Designing a minibinder for adenosylcobinamide kinase

The target is adenosylcobinamide kinase from Eubacteriales, possibly a single domain of it: MIFITGGQAQGKTEFAYSFFQDKDIAAADGRCSGYGEALEAELILHLECYVLRLMQEGTDPAVFAGELIEKNGGAVVVADEIGCGIVPADAFAREYREKDGRVCQKIAAFSDEVYRVVCGLGSRIK

The starting minibinder has 83 residues: SSEEYKRVIEKIKERFQYFLDLFENAKTLEEKEEVINMIYNMIKDVAELLKEYGMGEESAEFINDLLDTLEELIKEYEKLKNQ

Folding the sequences together gives this model.
Amino acid sequence: MIFITGGQAQGKTEFAYSFFQDKDIAAADGRCSGYGEALEAELILHLECYVLRLMQEGTDPAVFAGELIEKNGGAVVVADEIGCGIVPADAFAREYREKDGRVCQKIAAFSDEVYRVVCGLGSRIK
Amino acid sequence: SSEEYKRVIEKIKERFQYFLDLFENAKTLEEKEEVINMIYNMIKDVAELLKEYGMGEESAEFINDLLDTLEELIKEYEKLKNQ
Repeated sequence: MIFITGGQAQGKTEFAYSFFQDKDIAAADGRCSGYGEALEAELILHLECYVLRLMQEGTDPAVFAGELIEKNGGAVVVADEIGCGIVPADAFAREYREKDGRVCQKIAAFSDEVYRVVCGLGSRIK
Repeated sequence: SSEEYKRVIEKIKERFQYFLDLFENAKTLEEKEEVINMIYNMIKDVAELLKEYGMGEESAEFINDLLDTLEELIKEYEKLKNQ
């Protein structure tokens, strides 16, 4: 597994596609794609959105992270870092950051390679 | 090298301009707030990145310019919120 993280709109998606060299691939987008699609996709976008959707449904996101590792351990996974805002976060927003953080730690620990993207500049951190 | 630093600065300026355009084009207060948060987090990440390059002192004026621009956007956002 390759895990790609960084701030929102930092160029992570473009960086992620560089691993596939213009091949046709199956991609799942956490903003709109089903959970089952992520288990079969070569590229998983917006992991943080899958976490949010699972929390809103009352499901433990760590269970989904375990399924990704078990059933799709070869995927390239992209997640926005859930940063601190200037406006104080409510209780749900704090819980989201905590649960997303735990999922990302689990994915990063399993991954062979971890990258952070800042302003389109990718750096390997694992 | 000075050339590598210049290339990194150019990429940062390009991304910063992209966020400025997003702020101007945002249609709601919620969208403008989201862009402010993206810029804040980008500046923090840029400061860390430049420190890793050993350019922490050399980039201080550049970082302060980004922060000044962010402060102007926050003031504009707050004016709109209070209308």

The target site includes loop residues Gly7 to Gly11, Glu81, Gly83 to Val87, Cys119 and Gly120, and strand residues Arg116, Val118 and Leu121. The binder faces it mainly with helices 1 and 2. All structures and effects on binding here come from computation, not experiment. Each round makes substitutions in the best binder so far, called the reference, which is initially the starting design.

1. Q: In binder helix 2, Glu33 touches target Val87, Glu34 hydrogen-bonds to target Gln8, Asn37 bonds to the target's Ile86 backbone, and Val46 grazes target Val118 and Cys119. Is predicted binding preserved, improved or reduced following Glu33→Leu + Glu34→Thr + Asn37→Ile + Val46→Leu? A: Reduced. The pose shifts, and although Leu46 packs more closely, Leu33 finds no steady partner and both hydrogen bonds vanish. Ile37 still touches target Ile86, but packing probably cannot replace those bonds.

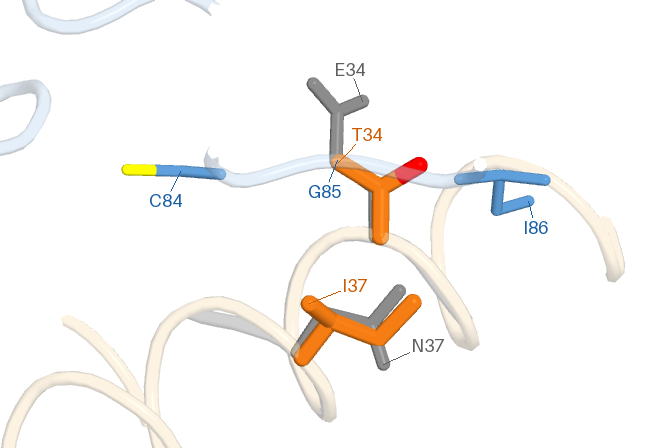
Asn37→Ile and Glu34→Thr near target Cys84, Gly85 and Ile86, with the old binder overlaid on the new pose, old side chains gray, new ones orange and target residues blue. Throughout, dashed lines are the polar contacts of just the one model drawn; the text goes by what most predictions agree on, which may be fewer bonds.

2. Q: Binder Glu33 touches target Val87, Glu48 forms a salt bridge with target Arg116, and Leu49 rests on target Val118. Does Glu33→Asn + Glu48→Asp + Leu49→Ala gain or lose predicted affinity? A: It loses a great deal, and no reliable complex emerges. All three side chains shorten, so they may no longer reach their partners.

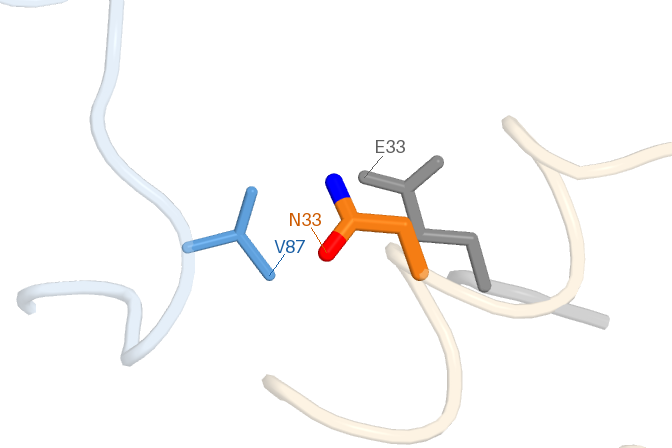
Glu33→Asn beside target Val87.

3. Q: Ile12, in binder helix 1, sits against target Cys119, while Glu33 and Glu48 meet target Val87 and Arg116. Is Ile12→Phe + Glu33→Arg + Glu48→Leu expected to hold on as well as the reference? A: No, far less well. The binder's placement is uncertain, but the phenyl ring may crowd target Cys119, and leucine cannot form a salt bridge.

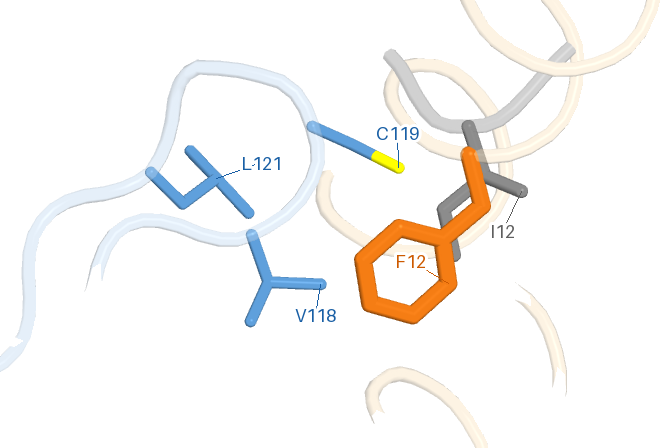
Ile12→Phe near target Val118, Cys119 and Leu121.

4. Q: Binder Arg15 hydrogen-bonds to the target's Ala9 backbone and lies along its Gln10 and Cys119. Binder Phe19 covers target Ala9, and Leu49 touches target Val118. True or false: Arg15→Val + Phe19→Val + Leu49→Asp strengthens predicted binding. A: False; it gets much weaker, with no dependable pose. Valines offer less reach and no side-chain hydrogen bond, and aspartate probably suits the nonpolar target Val118 poorly.

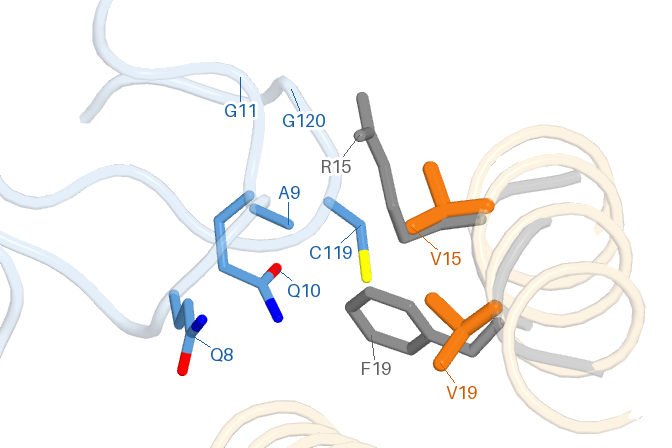
Arg15→Val and Phe19→Val near target Ala9, Gln10 and Cys119, with the variant overlaid on the reference pose.

5. Q: In binder helix 2, Glu34 bonds to target Gln8, Met42 touches target Cys119, and Glu48 pairs with target Arg116. What happens to modelled binding after Glu34→Asn + Met42→Ile + Glu48→Met? A: It is reduced. Ile42 keeps target Cys119 and adds Gln10, but Asn34 and Met48 make no lasting contact. Losing a hydrogen bond and a salt bridge likely outweighs the extra packing.

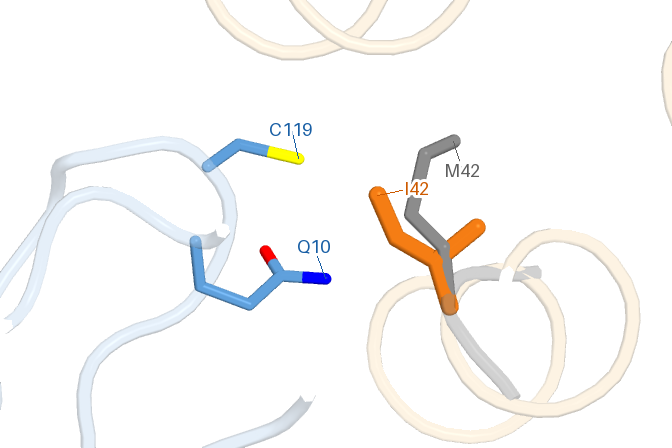
Met42→Ile beside target Gln10 and Cys119.

6. Q: Binder Phe19 covers target Ala9, and Ile74, in helix 3, touches target Ile86. Binder Asp45 pairs with target Arg116 and touches Val118, close to the target's like-charged Glu81. Tell me whether Phe19→Thr + Asp45→Phe + Ile74→Tyr gains or loses computed affinity. A: It loses heavily and has no trustworthy pose. Any relief of repulsion may be outweighed by the lost salt bridge and reduced cover over target Ala9.

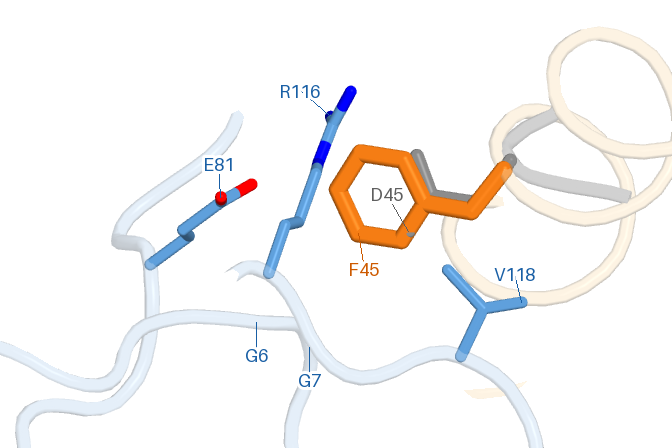
Asp45→Phe near target Glu81, Arg116 and Val118.

7. Q: Binder Arg7, in helix 1, has no steady partner, Asn37 lies on target Gly85 and bonds to the Ile86 backbone, and Met42 touches target Cys119. Does Arg7→Tyr + Asn37→His + Met42→Arg hold on as well in the prediction? A: No, much less well, and it cannot be placed reliably. Histidine may fit the loop backbone badly, and arginine may bury a charge against target Cys119.

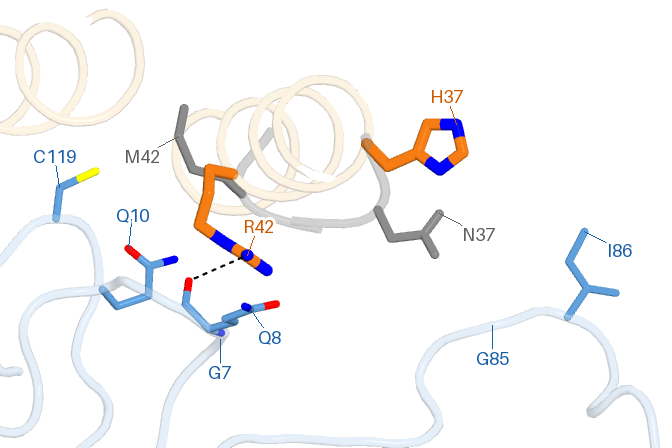
Met42→Arg and Asn37→His near target Gln10, Gly85, Ile86 and Cys119.

8. Q: Binder Tyr18, in helix 1, grazes target Ala9, Glu33 touches target Val87, and Asp65, in helix 3, has no steady partner. True or false: Tyr18→Phe + Glu33→Leu + Asp65→Gly strengthens modelled binding. A: True, and this becomes the reference. Leu33 packs against target Ile86 and Val87, while the other two positions gain no contacts. Matching nonpolar surfaces is a plausible reason, though Leu33 is not tested alone and makes no steady contact in round 1's shifted pose.

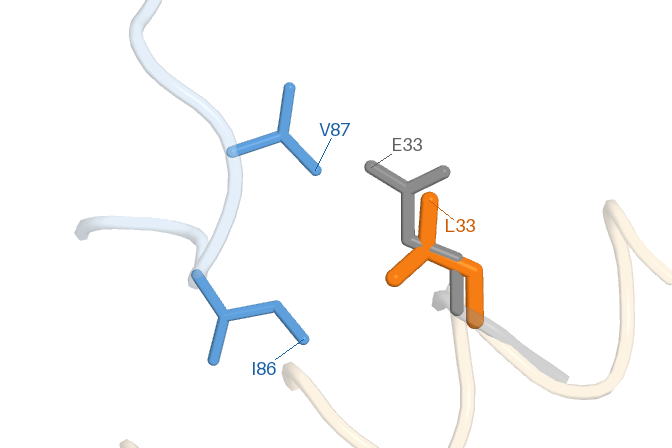
Glu33→Leu beside target Ile86 and Val87.

9. Q: Binder Phe18 grazes target Ala9, Phe19 covers it, and Leu33 meets target Ile86 and Val87. Is predicted binding preserved, improved or reduced following Phe18→Asn + Phe19→Tyr + Leu33→Phe? A: Greatly reduced, with no convincing complex. The added hydroxyl at 19 or the ring at 33 may not fit, but the cause is unresolved.

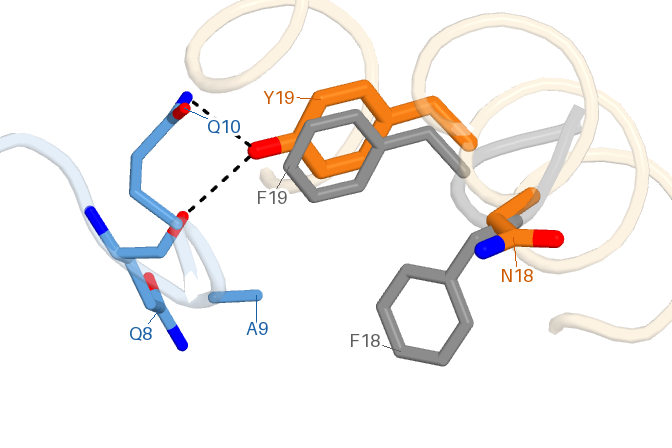
Phe19→Tyr and Phe18→Asn near target Gln8, Ala9 and Gln10.

10. Q: Binder Arg15 bonds to the target's Ala9 backbone, Leu33 meets target Ile86 and Val87, and Met38, in helix 2, lies on target Gln8. Does Arg15→Asn + Leu33→Tyr + Met38→His gain or lose expected affinity? A: It loses sharply, and its position is unclear. Asparagine probably lacks arginine's reach, while rigid rings may fit less easily than leucine and methionine.

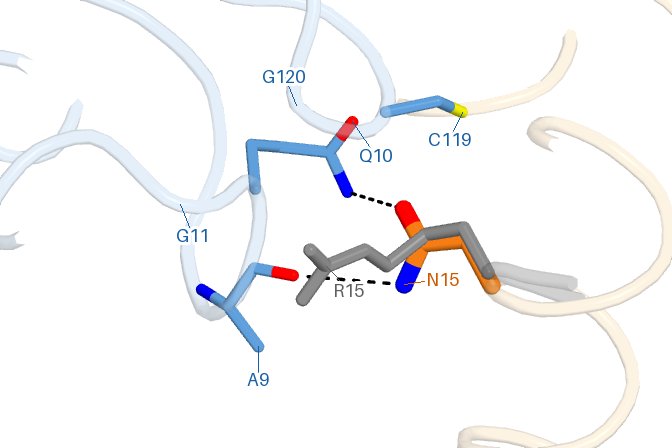
Arg15→Asn near target Ala9, Gln10 and Cys119.

11. Q: Binder Ile9 (helix 1) and Leu67 (helix 3) have no steady target contact, while Asn37 grips target Gly85 and Ile86. Is Ile9→Leu + Asn37→Asp + Leu67→Lys predicted to hold on as well as before? A: Yes, and even better, making it the new reference. Asp37, similar in shape to asparagine, keeps the packing and backbone hydrogen bond. Leu9 and Lys67 gain no partners, so the contacts leave the improvement unexplained.

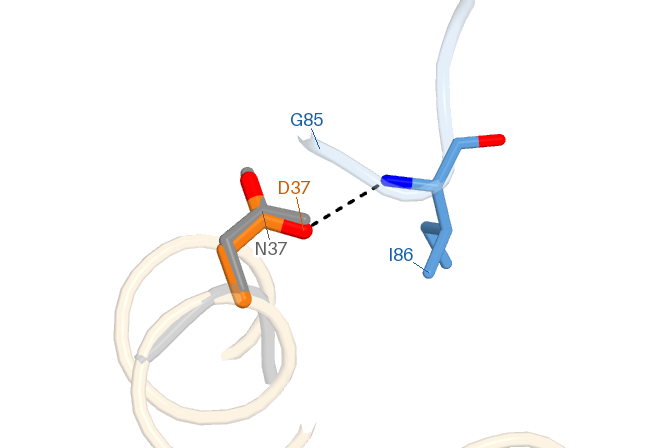
Asn37→Asp beside target Gly85 and Ile86.

12. Q: Binder Lys11 and Ile12 touch target Leu121 and Cys119 respectively, Asp37 bonds to the target's Ile86 backbone, and Asp45 pairs with target Arg116. True or false: Lys11→Phe + Ile12→Trp + Asp37→Tyr + Asp45→Gln strengthens computed binding. A: False; it is far weaker, with no credible pose. Three new rings may overcrowd the interface, and neutral glutamine cannot keep the salt bridge.

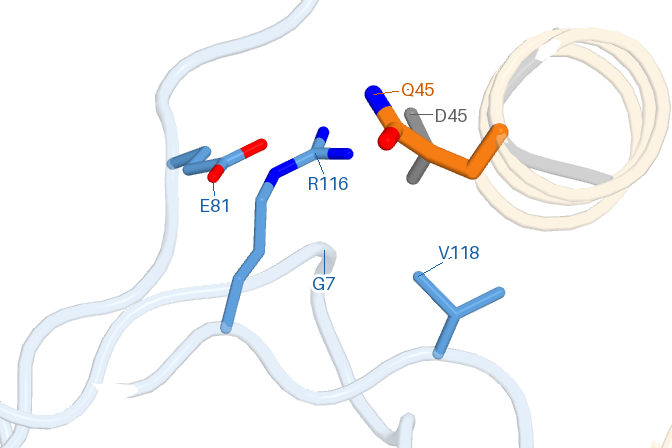
Asp45→Gln near target Glu81, Arg116 and Val118, with the variant overlaid on the reference pose.

13. Q: In binder helix 1, Arg7 now grazes target Leu121, while Phe16 and Leu22 have no steady partners. Binder Asp37 grips target Gly85 and Ile86. How does predicted binding respond to Arg7→Tyr + Phe16→Leu + Leu22→Met + Asp37→Asn? A: It improves, and the variant becomes the reference. Asn37 keeps the same grip, Tyr7 still grazes target Leu121, Met22 brushes target Ala9, and Leu16 stays out of contact. These small differences hardly explain the gain, but they suggest position 37 accepts either asparagine or aspartate.

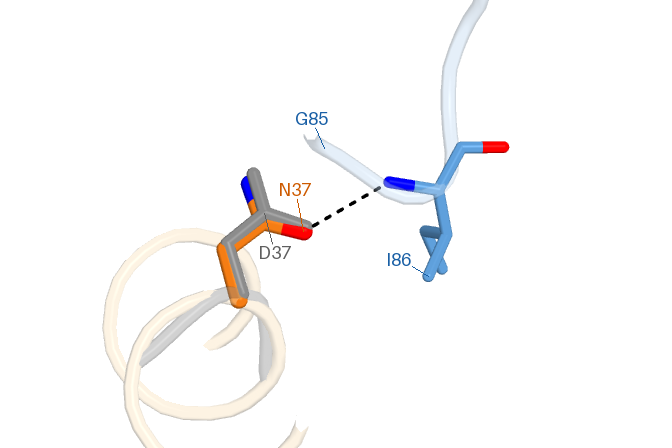
Asp37→Asn beside target Gly85 and Ile86.

14. Q: Binder Tyr7 grazes target Leu121, Val8 packs against it, and Asn37 bonds to the target's Ile86 backbone. Tell me whether Tyr7→Met + Val8→Lys + Asn37→Ser gains or loses modelled affinity. A: It loses a lot. Met7 and Lys8 both pack against target Leu121, but Ser37 only skims the loop. Binder Asn41 also loses its contact with target Gly83 and its bond to the Cys84 backbone. Serine may be too short to anchor this stretch.

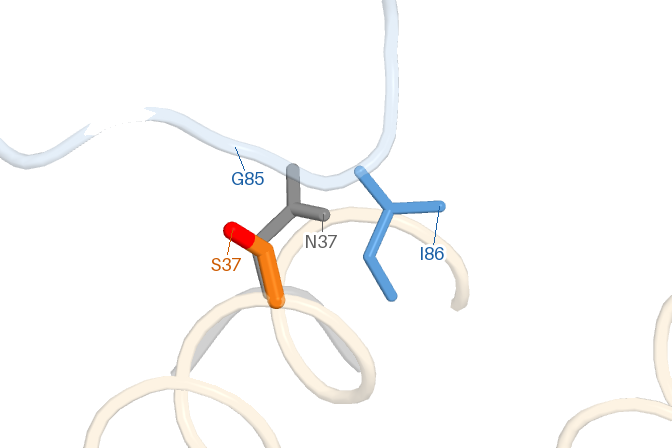
Asn37→Ser beside target Gly85 and Ile86.

15. Q: Binder Phe18 grazes target Ala9, Leu33 now touches target Ile86, Asn37 bonds to that residue's backbone, and Met42 meets target Cys119. Is Phe18→Tyr + Leu33→Lys + Asn37→Tyr + Met42→Leu expected to hold on as well as before? A: No, far less well. Tyr18 and Leu42 keep their partners, but Lys33 loses contact and Tyr37 touches target Ile86 without bonding. Binder Asn41 again lets go of target Gly83 and Cys84, suggesting that the two asparagines hold this loop together.

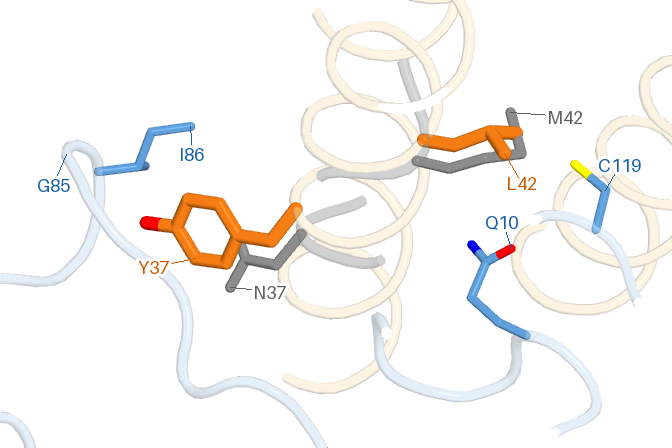
Asn37→Tyr and Met42→Leu near target Gln10, Gly85, Ile86 and Cys119.

16. Q: Binder Arg15 bonds to the target's Ala9 backbone, Met38 lies on target Gln8, and Asp45 pairs with target Arg116. True or false: Arg15→Asn + Met38→Ser + Asp45→Tyr strengthens predicted binding. A: False; it gets much weaker. Asn15, Ser38 and Tyr45 hydrogen-bond to target Gln10, Gln8 and Glu81 respectively, and Phe18 settles onto target Ala9. These gains apparently cannot repay the loss of the backbone bond, the salt bridge and binder Asn41's contact with target Gly83.

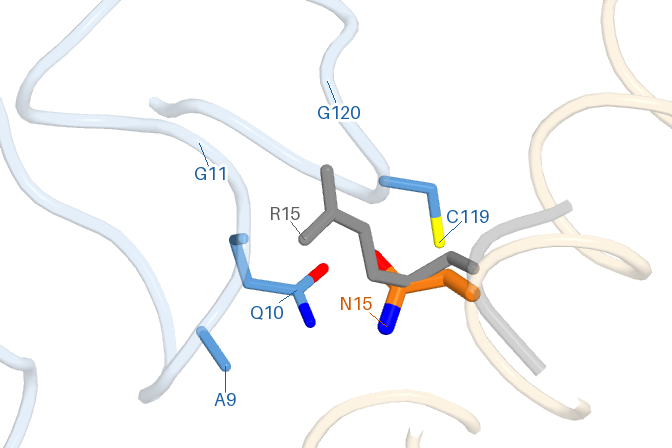
Arg15→Asn near target Ala9, Gln10 and Cys119.

The best design comes from round 13 and is predicted to bind far better than the start, with a confidently modelled interface. It carries Arg7→Tyr + Ile9→Leu + Phe16→Leu + Tyr18→Phe + Leu22→Met + Glu33→Leu + Asp65→Gly + Leu67→Lys.

Its sequence is: SSEEYKYVLEKIKERLQFFLDMFENAKTLEEKLEVINMIYNMIKDVAELLKEYGMGEESAEFINGLKDTLEELIKEYEKLKNQ

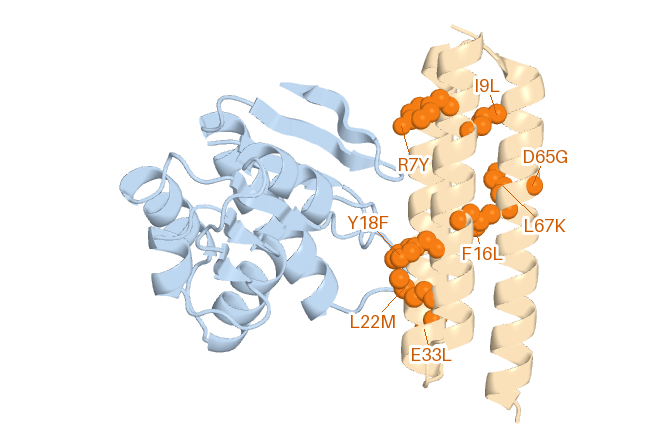
The final complex, with the target pale blue, the binder pale orange and side chains that differ from the start as orange spheres.

What does this target want? Since substitutions always come in groups, each preference is an inference. The predictions favor hydrogen bonds to the target's loop backbones: binder Arg15 to Ala9, Asn41 to Cys84, and asparagine or aspartate at 37 to Ile86. They also favor aspartate at binder position 45 for target Arg116, despite the target's nearby Glu81. The salt bridge from binder Glu48 and the hydrogen bond from Glu34 are not steady features of the final interface.

Around these anchors, the predictions favor mostly nonpolar packing. Binder Leu33, Ile36 and Tyr40 meet target Ile86; binder Ile12 and Met42 meet target Cys119; and binder Val8 and Lys11 meet target Leu121. Binder Phe19, Met38 and Leu49 cover target Ala9, Gln8 and Val118 respectively. The modelled results argue against rings at binder positions 12, 33, 37 and 45, shorter side chains at 15, 19 and 49, and trading a backbone hydrogen bond for extra packing.